Designing a minibinder against a chemoreceptor zinc-binding protein

A phenylalanine stands out from a helix in the middle of this binding site, with aliphatic side chains nearby and charged ones around the rim. It belongs to our target, a chemoreceptor zinc-binding domain-containing protein from a Rhodospirillaceae bacterium. All structures and binding effects described here were computed, and none was measured in a laboratory.

The target sequence: MVMKFHELVKAHFAWRNNLLNEIKNGVTEQMILDTHKDDLCAIGHWFHGEGQNLFAGVAEFEAAKIAHAQFHQSVALSLSEDAALAGDEQFDVMLKAFRSLNDKIGHMD

The starting binder, 75 residues long: SLEFVKEVVKELKAEIKKFGKEFGVDPKEVEKVLKEIEKILEAPGSDTEEALEEKEIAIYKVHFNFKRDAILRNR

In silico complex, binder last:
Amino acid sequence: MVMKFHELVKAHFAWRNNLLNEIKNGVTEQMILDTHKDDLCAIGHWFHGEGQNLFAGVAEFEAAKIAHAQFHQSVALSLSEDAALAGDEQFDVMLKAFRSLNDKIGHMD
Amino acid sequence: SLEFVKEVVKELKAEIKKFGKEFGVDPKEVEKVLKEIEKILEAPGSDTEEALEEKEIAIYKVHFNFKRDAILRNR
């Protein structure tokens, strides 16, 4: 299955919003550990599963996968340091990589 | 598509109003945020997919930042 850019954007804003709801009750060690993992969210499942099967070795895919993992790491670090839910710079880098992947996939059709 | 972005705006504005009441956000601040979203949607620009995606992203950011600021103030 090929994910559209709109869906990728919506999914990660939804992920960030859900995390906001969780931090209202305090940041836990498990929350930091889970946030760090790039394979628990729907997009992460795609990158490590069907997406990997379809696009392994495609430069835009590999870059998007790395940027997605780096975004998760950035947010987890923010939770551990100041609970400000930062990571805005890495989020923008990730979205740019998602756009490039989406454009590449569209040209492969 | 513009229609998709308009639907996103409708949904996010409703959530901002509901969230603002829940967290006791100053109604003037809520109205300012709602106006900012409308300004982004109504901005003159290309109908290209890229331009619409940039509007969509900007609107999601305004919504997320509003919620983050409100939540962090109440912690």

That phenylalanine is target F13. The binder laid its third helix across it, touching it with Y60, K61 and F64. Toward one end, binder I57 rested on target F5, V9 and L95, and toward the other, binder I71 met target L20 and K24. Each step started from the best design so far, and only improvements were carried forward.

We begin with E53Y and K61F in the binder, for which the predicted verdict was worse binding. The new rings found neighbors, including target H6 and F91, but the salt bridges these positions had made to target R99 and D92 disappeared. Aromatic packing apparently did not repay the lost charge pairs.

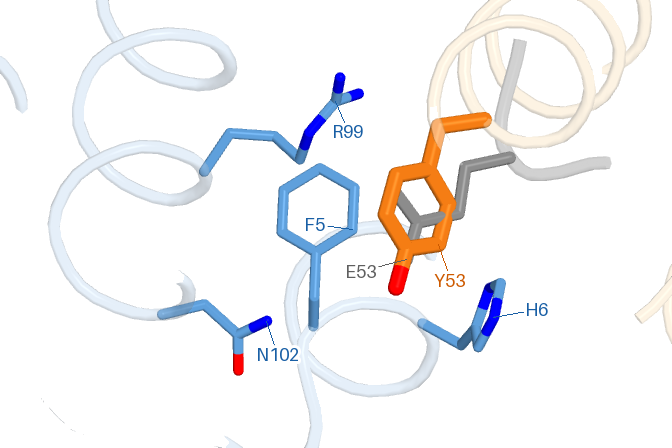
E53Y beside target F5, H6 and R99, with the old side chain gray, the new one orange and target residues blue. Dashes in these pictures mark polar contacts in a single prediction; the discussion ignores those that don't recur across predictions.

The computed effect of E49D, E50D and K61R was detrimental. Binder D49 made no steady contact, while D50 gained a salt bridge to target R99. Arginine 61 still paired with target D92 but no longer lay against F13, a possible cost that this combined step could not isolate.

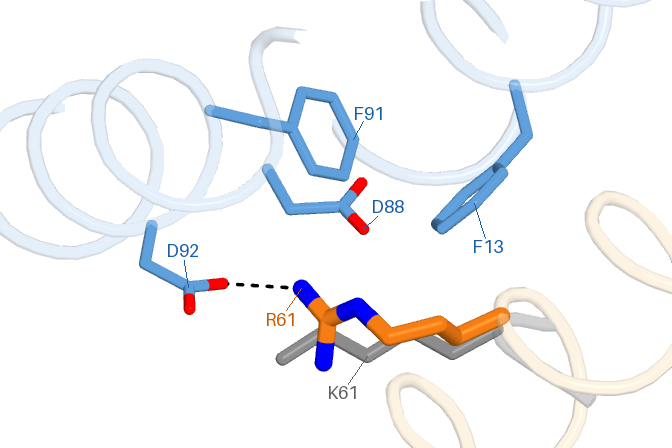
K61R among target F13, D88, F91 and D92.

Against the target, the Y60R and I71V variant was predicted to perform better than the starting design, and both replacements were kept. Arginine 60 stayed on target F13 but gave up V9, and the smaller valine still reached target L20 and K24. Binder F64 lost its contact with F13. These contacts offered no clear reason for the gain.

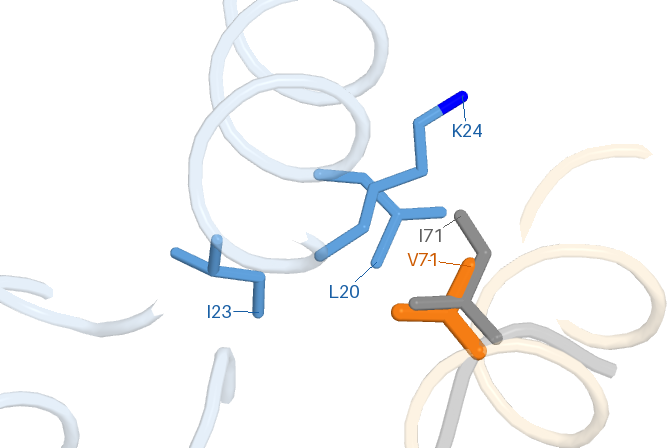
I71V beside target L20, I23 and K24.

With V71D and R75W, modelled engagement of the target fell far below that of the best design so far. Aspartate 71 lost the packing against target L20 and K24, plausibly because a short, charged group suits that hydrocarbon surface poorly. Tryptophan 75 lost the hydrogen bond to the backbone of target A83. The whole binder shifted, and its F4 and E56 let go of target H6.

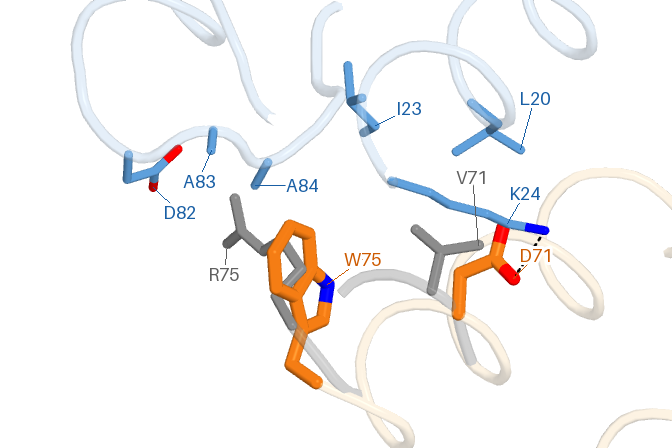
V71D and R75W with target L20, K24, D82 and A83.

The interaction made by the E56R and F64M variant was predicted to lose a great deal of strength. Binder E56 had hydrogen-bonded to target H6, and F64 had nestled against target R16, L20 and L85. The variant could not be placed reliably, so it was unclear whether the charge reversal or the missing ring mattered more.

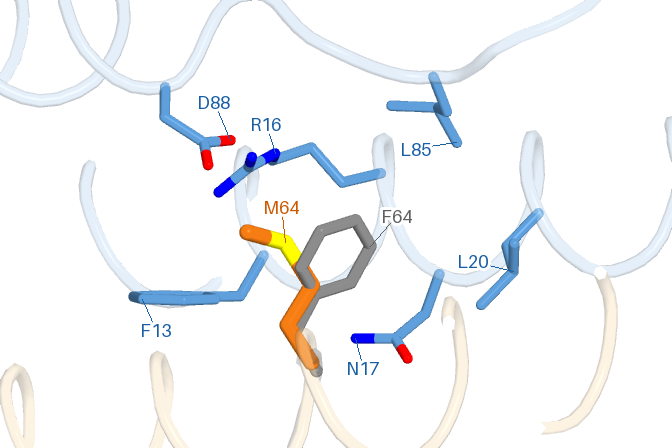
F64M, laid onto the earlier design's pose, near target F13, R16, L20 and L85.

For F23M, R68K and R75K, the computed verdict was worse binding. Methionine 23 lost a faint contact with target K24, while lysine 68 preserved the bonds to target D88 and the L85 backbone. Lysine 75 merely brushed target D82 and lacked arginine's hydrogen bond to the A83 backbone, which may have contributed.

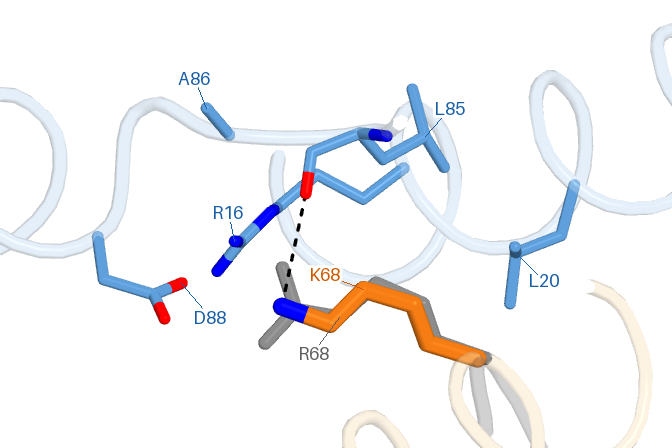
R68K among target R16, L20, L85 and D88.

The predicted effect of F64Y alone was unfavorable. Tyrosine kept target R16 and L20 but lost L85. Farther along, binder V71 slid from target L20 and K24 to I23, and binder R75 traded its backbone hydrogen bond for a salt bridge with target D82. The added hydroxyl probably fitted poorly in this partly nonpolar spot.

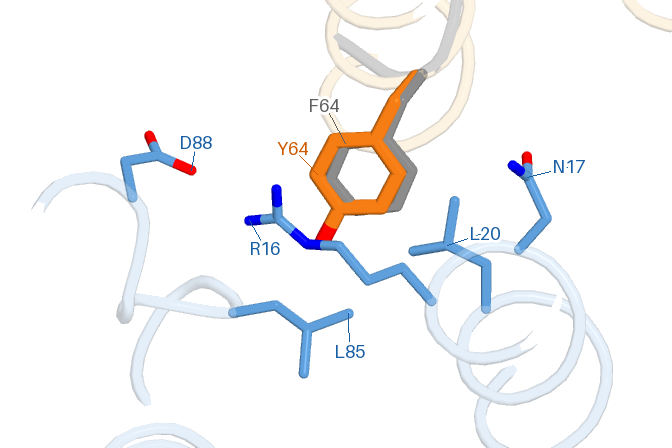
F64Y beside target R16, N17, L20 and L85.

The K61L, V71A and L72G variant performed far worse than the best design so far in the predictions. Leucine 61 still touched target F13 but could not pair with D92. Alanine 71 fell short of target L20 and K24, and glycine, which tends to loosen helices, made no steady contact. Binder I57 also lost target L95, and R75 lost target A83.

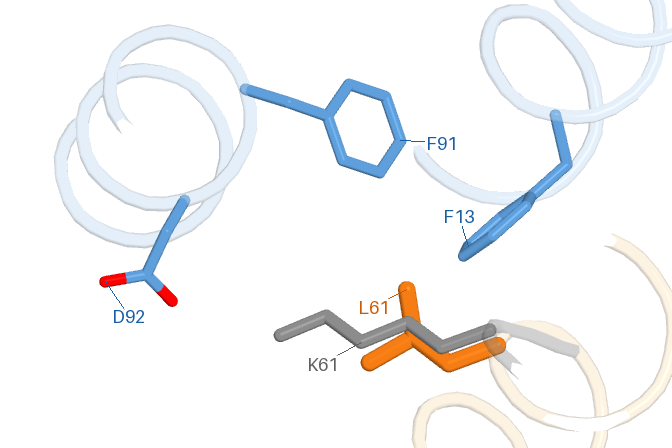
K61L with target F13, F91 and D92.

With F4I, predicted target engagement improved, and the replacement was kept. In the binder's first helix, the phenylalanine had leaned on target H6, whereas isoleucine made no lasting contact with the target. The contacts did not explain this result.

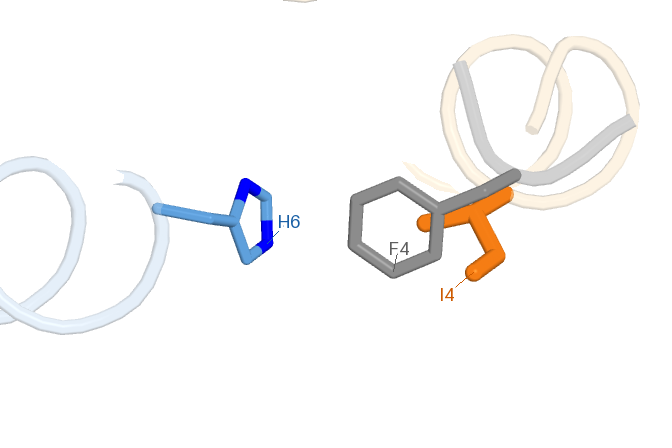
F4I near target H6.

The modelled interaction of the F23E, E53D and R75Q variant gained strength, making it the best design so far. Glutamate 23 replaced packing on target K24 with a salt bridge, a natural match for a lysine at the rim. Aspartate 53 retained target F5 and R99, while glutamine 75 gave up the hydrogen bonds to the target backbone at D82 and A83. Binder R60 picked up target K10, and F64 exchanged target L20 for F13. The new charge pair may have helped, but it was never tested alone.

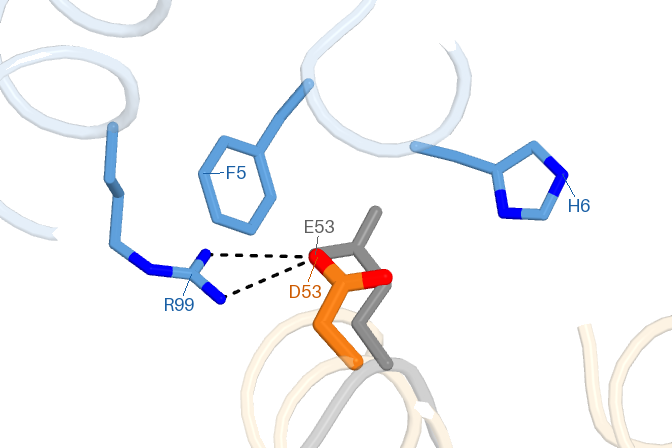
E53D beside target F5, H6 and R99.

For E54D, F64L and R68E, the verdict was a drop in predicted binding. Aspartate 54 kept its salt bridge to target R99, and leucine 64 touched target L20 in place of L85. Reversing the charge at binder position 68 removed a like-charge encounter with target R16 but sacrificed the salt bridge to D88, perhaps a poor trade.

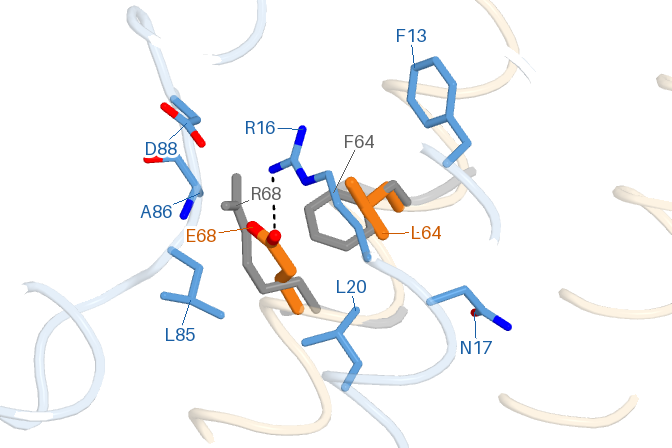
R68E and F64L among target F13, R16, L20, L85 and D88.

The effect of E50G, F64Y and K67Q on computed binding was detrimental. Binder position 50 only grazed target R99 either way. Tyrosine 64 again lost target L85, and glutamine 67 dropped the hydrogen bond to target N17. Binder R68 also lost its bond to the L85 backbone, so several small losses may have added up.

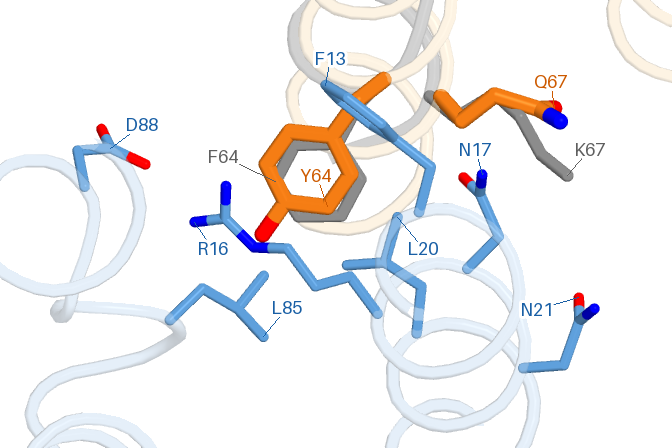
F64Y and K67Q with target F13, R16, N17, L20 and L85.

Against the target, the L12V and A70V variant was expected to perform about on par with the best design so far, and it was not adopted. Neither position held the target before or after. Contacts were gained and lost elsewhere, including a loss of the hydrogen bond from binder K67 to target N17, with little apparent net effect.

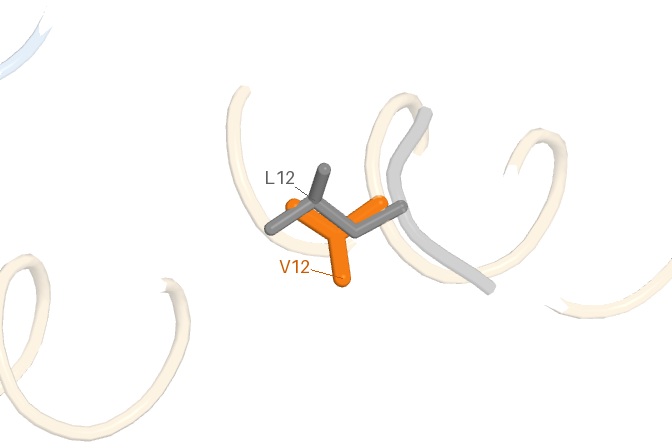
L12V, with no target residue close enough to be drawn.

With I57V, R60L and R68Y, predicted engagement was greatly reduced. The shorter valine 57 lost target F5, and leucine 60 kept target F13 but lost K10. Tyrosine 68 still bonded to the backbone of target L85 but had no charge to offer D88. Any of these losses could have contributed.

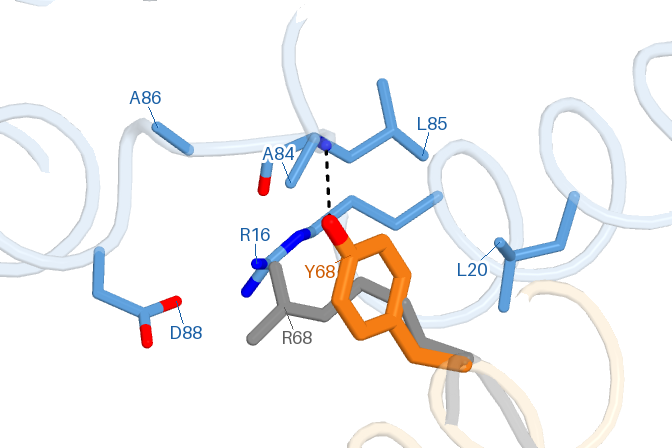
R68Y among target R16, L20, A84, L85 and D88.

The I16V variant kept roughly the same modelled binding strength and was not carried forward. Neither side chain at this first-helix position made steady contact with the target, although binder F64 regained target L20.

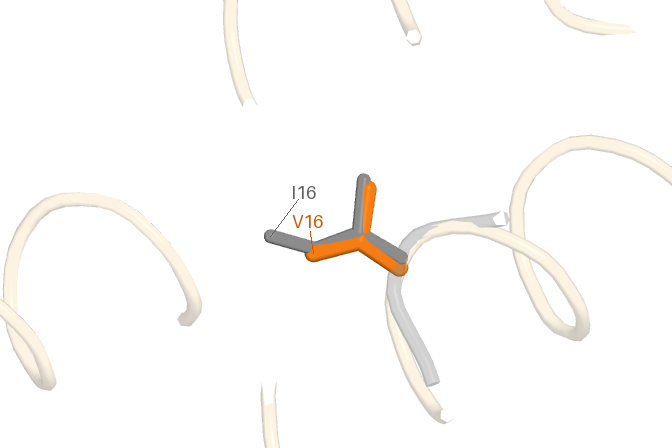
I16V, with no target residue near enough to show.

For R60Y, which restored the original tyrosine, the predicted verdict was worse binding. The ring lay on target V9 and F13, where arginine had lain on K10 and F13. This single replacement showed a computed preference for arginine. Its flexible stem may fit this surface better, though charge pairing cannot explain a contact with a lysine.

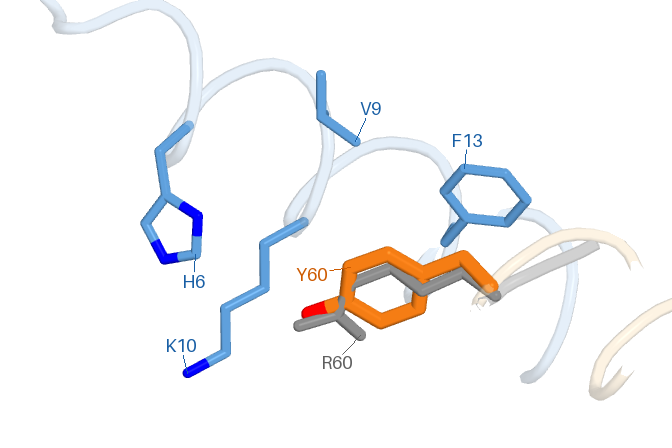
R60Y beside target H6, V9, K10 and F13.

The computed effect of K32E and D69N was about neutral, and neither was kept. Both altered the binder's charge at positions with no steady target contact, which probably explains the indifference.

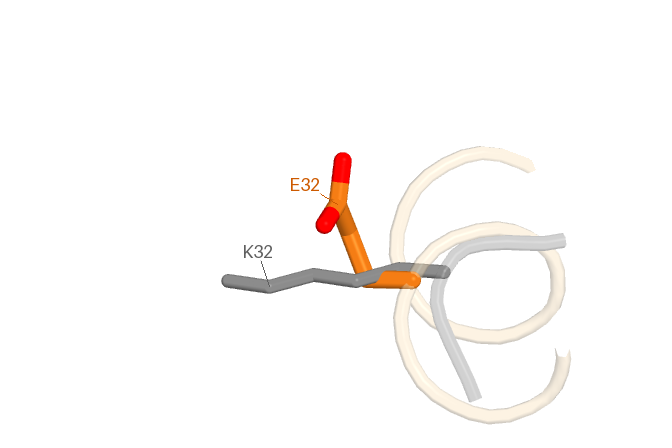
K32E, with no target residue within drawing range.

The V33T variant was predicted to perform much like the best design so far, which stayed in place. Threonine added a hydroxyl to the binder's second helix and, like valine, did not engage the target.

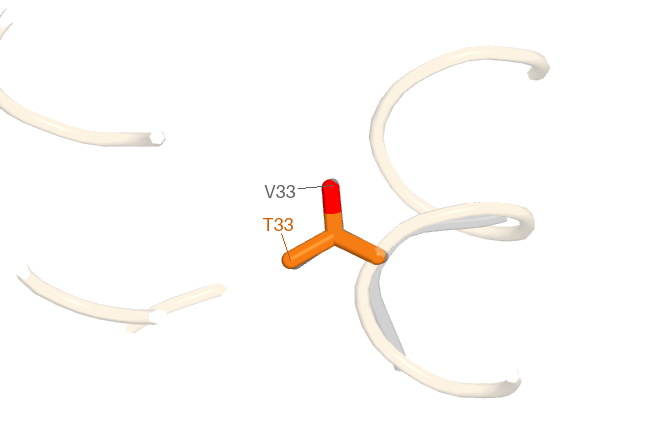
V33T, with no target residue close enough to appear.

The best design overall therefore carried F4I, F23E, E53D, Y60R, I71V and R75Q. It was predicted to bind far better than the start, with a confidently modelled interface.

Its sequence: SLEIVKEVVKELKAEIKKFGKEEGVDPKEVEKVLKEIEKILEAPGSDTEEALDEKEIAIRKVHFNFKRDAVLRNQ

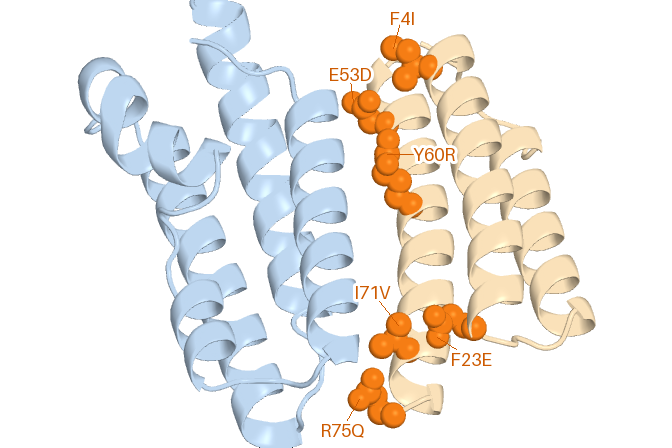
The final complex, with the target pale blue, the binder pale orange and side chains that differ from the start as orange spheres.

So what did this target want? The predictions favored a helix with nonpolar side chains along its contact face: isoleucine at binder position 57 against target F5, V9 and L95, phenylalanine at 64 against target F13, R16 and L85, and valine at 71 against target L20 and K24. Over target F13, they favored the long stems of binder R60 and K61.

Around that core, the favored design matched charges. Binder D53 and E54 met target R99, K61 met target D92, R68 met target D88, and E23 met target K24, while binder E56 and K67 hydrogen-bonded to target H6 and N17. The clearest thing to avoid was tyrosine at binder position 60 or 64, since each was tested alone. Combined replacements argued, less directly, against giving up those salt bridges, removing the ring at 64, or putting aspartate or alanine at 71.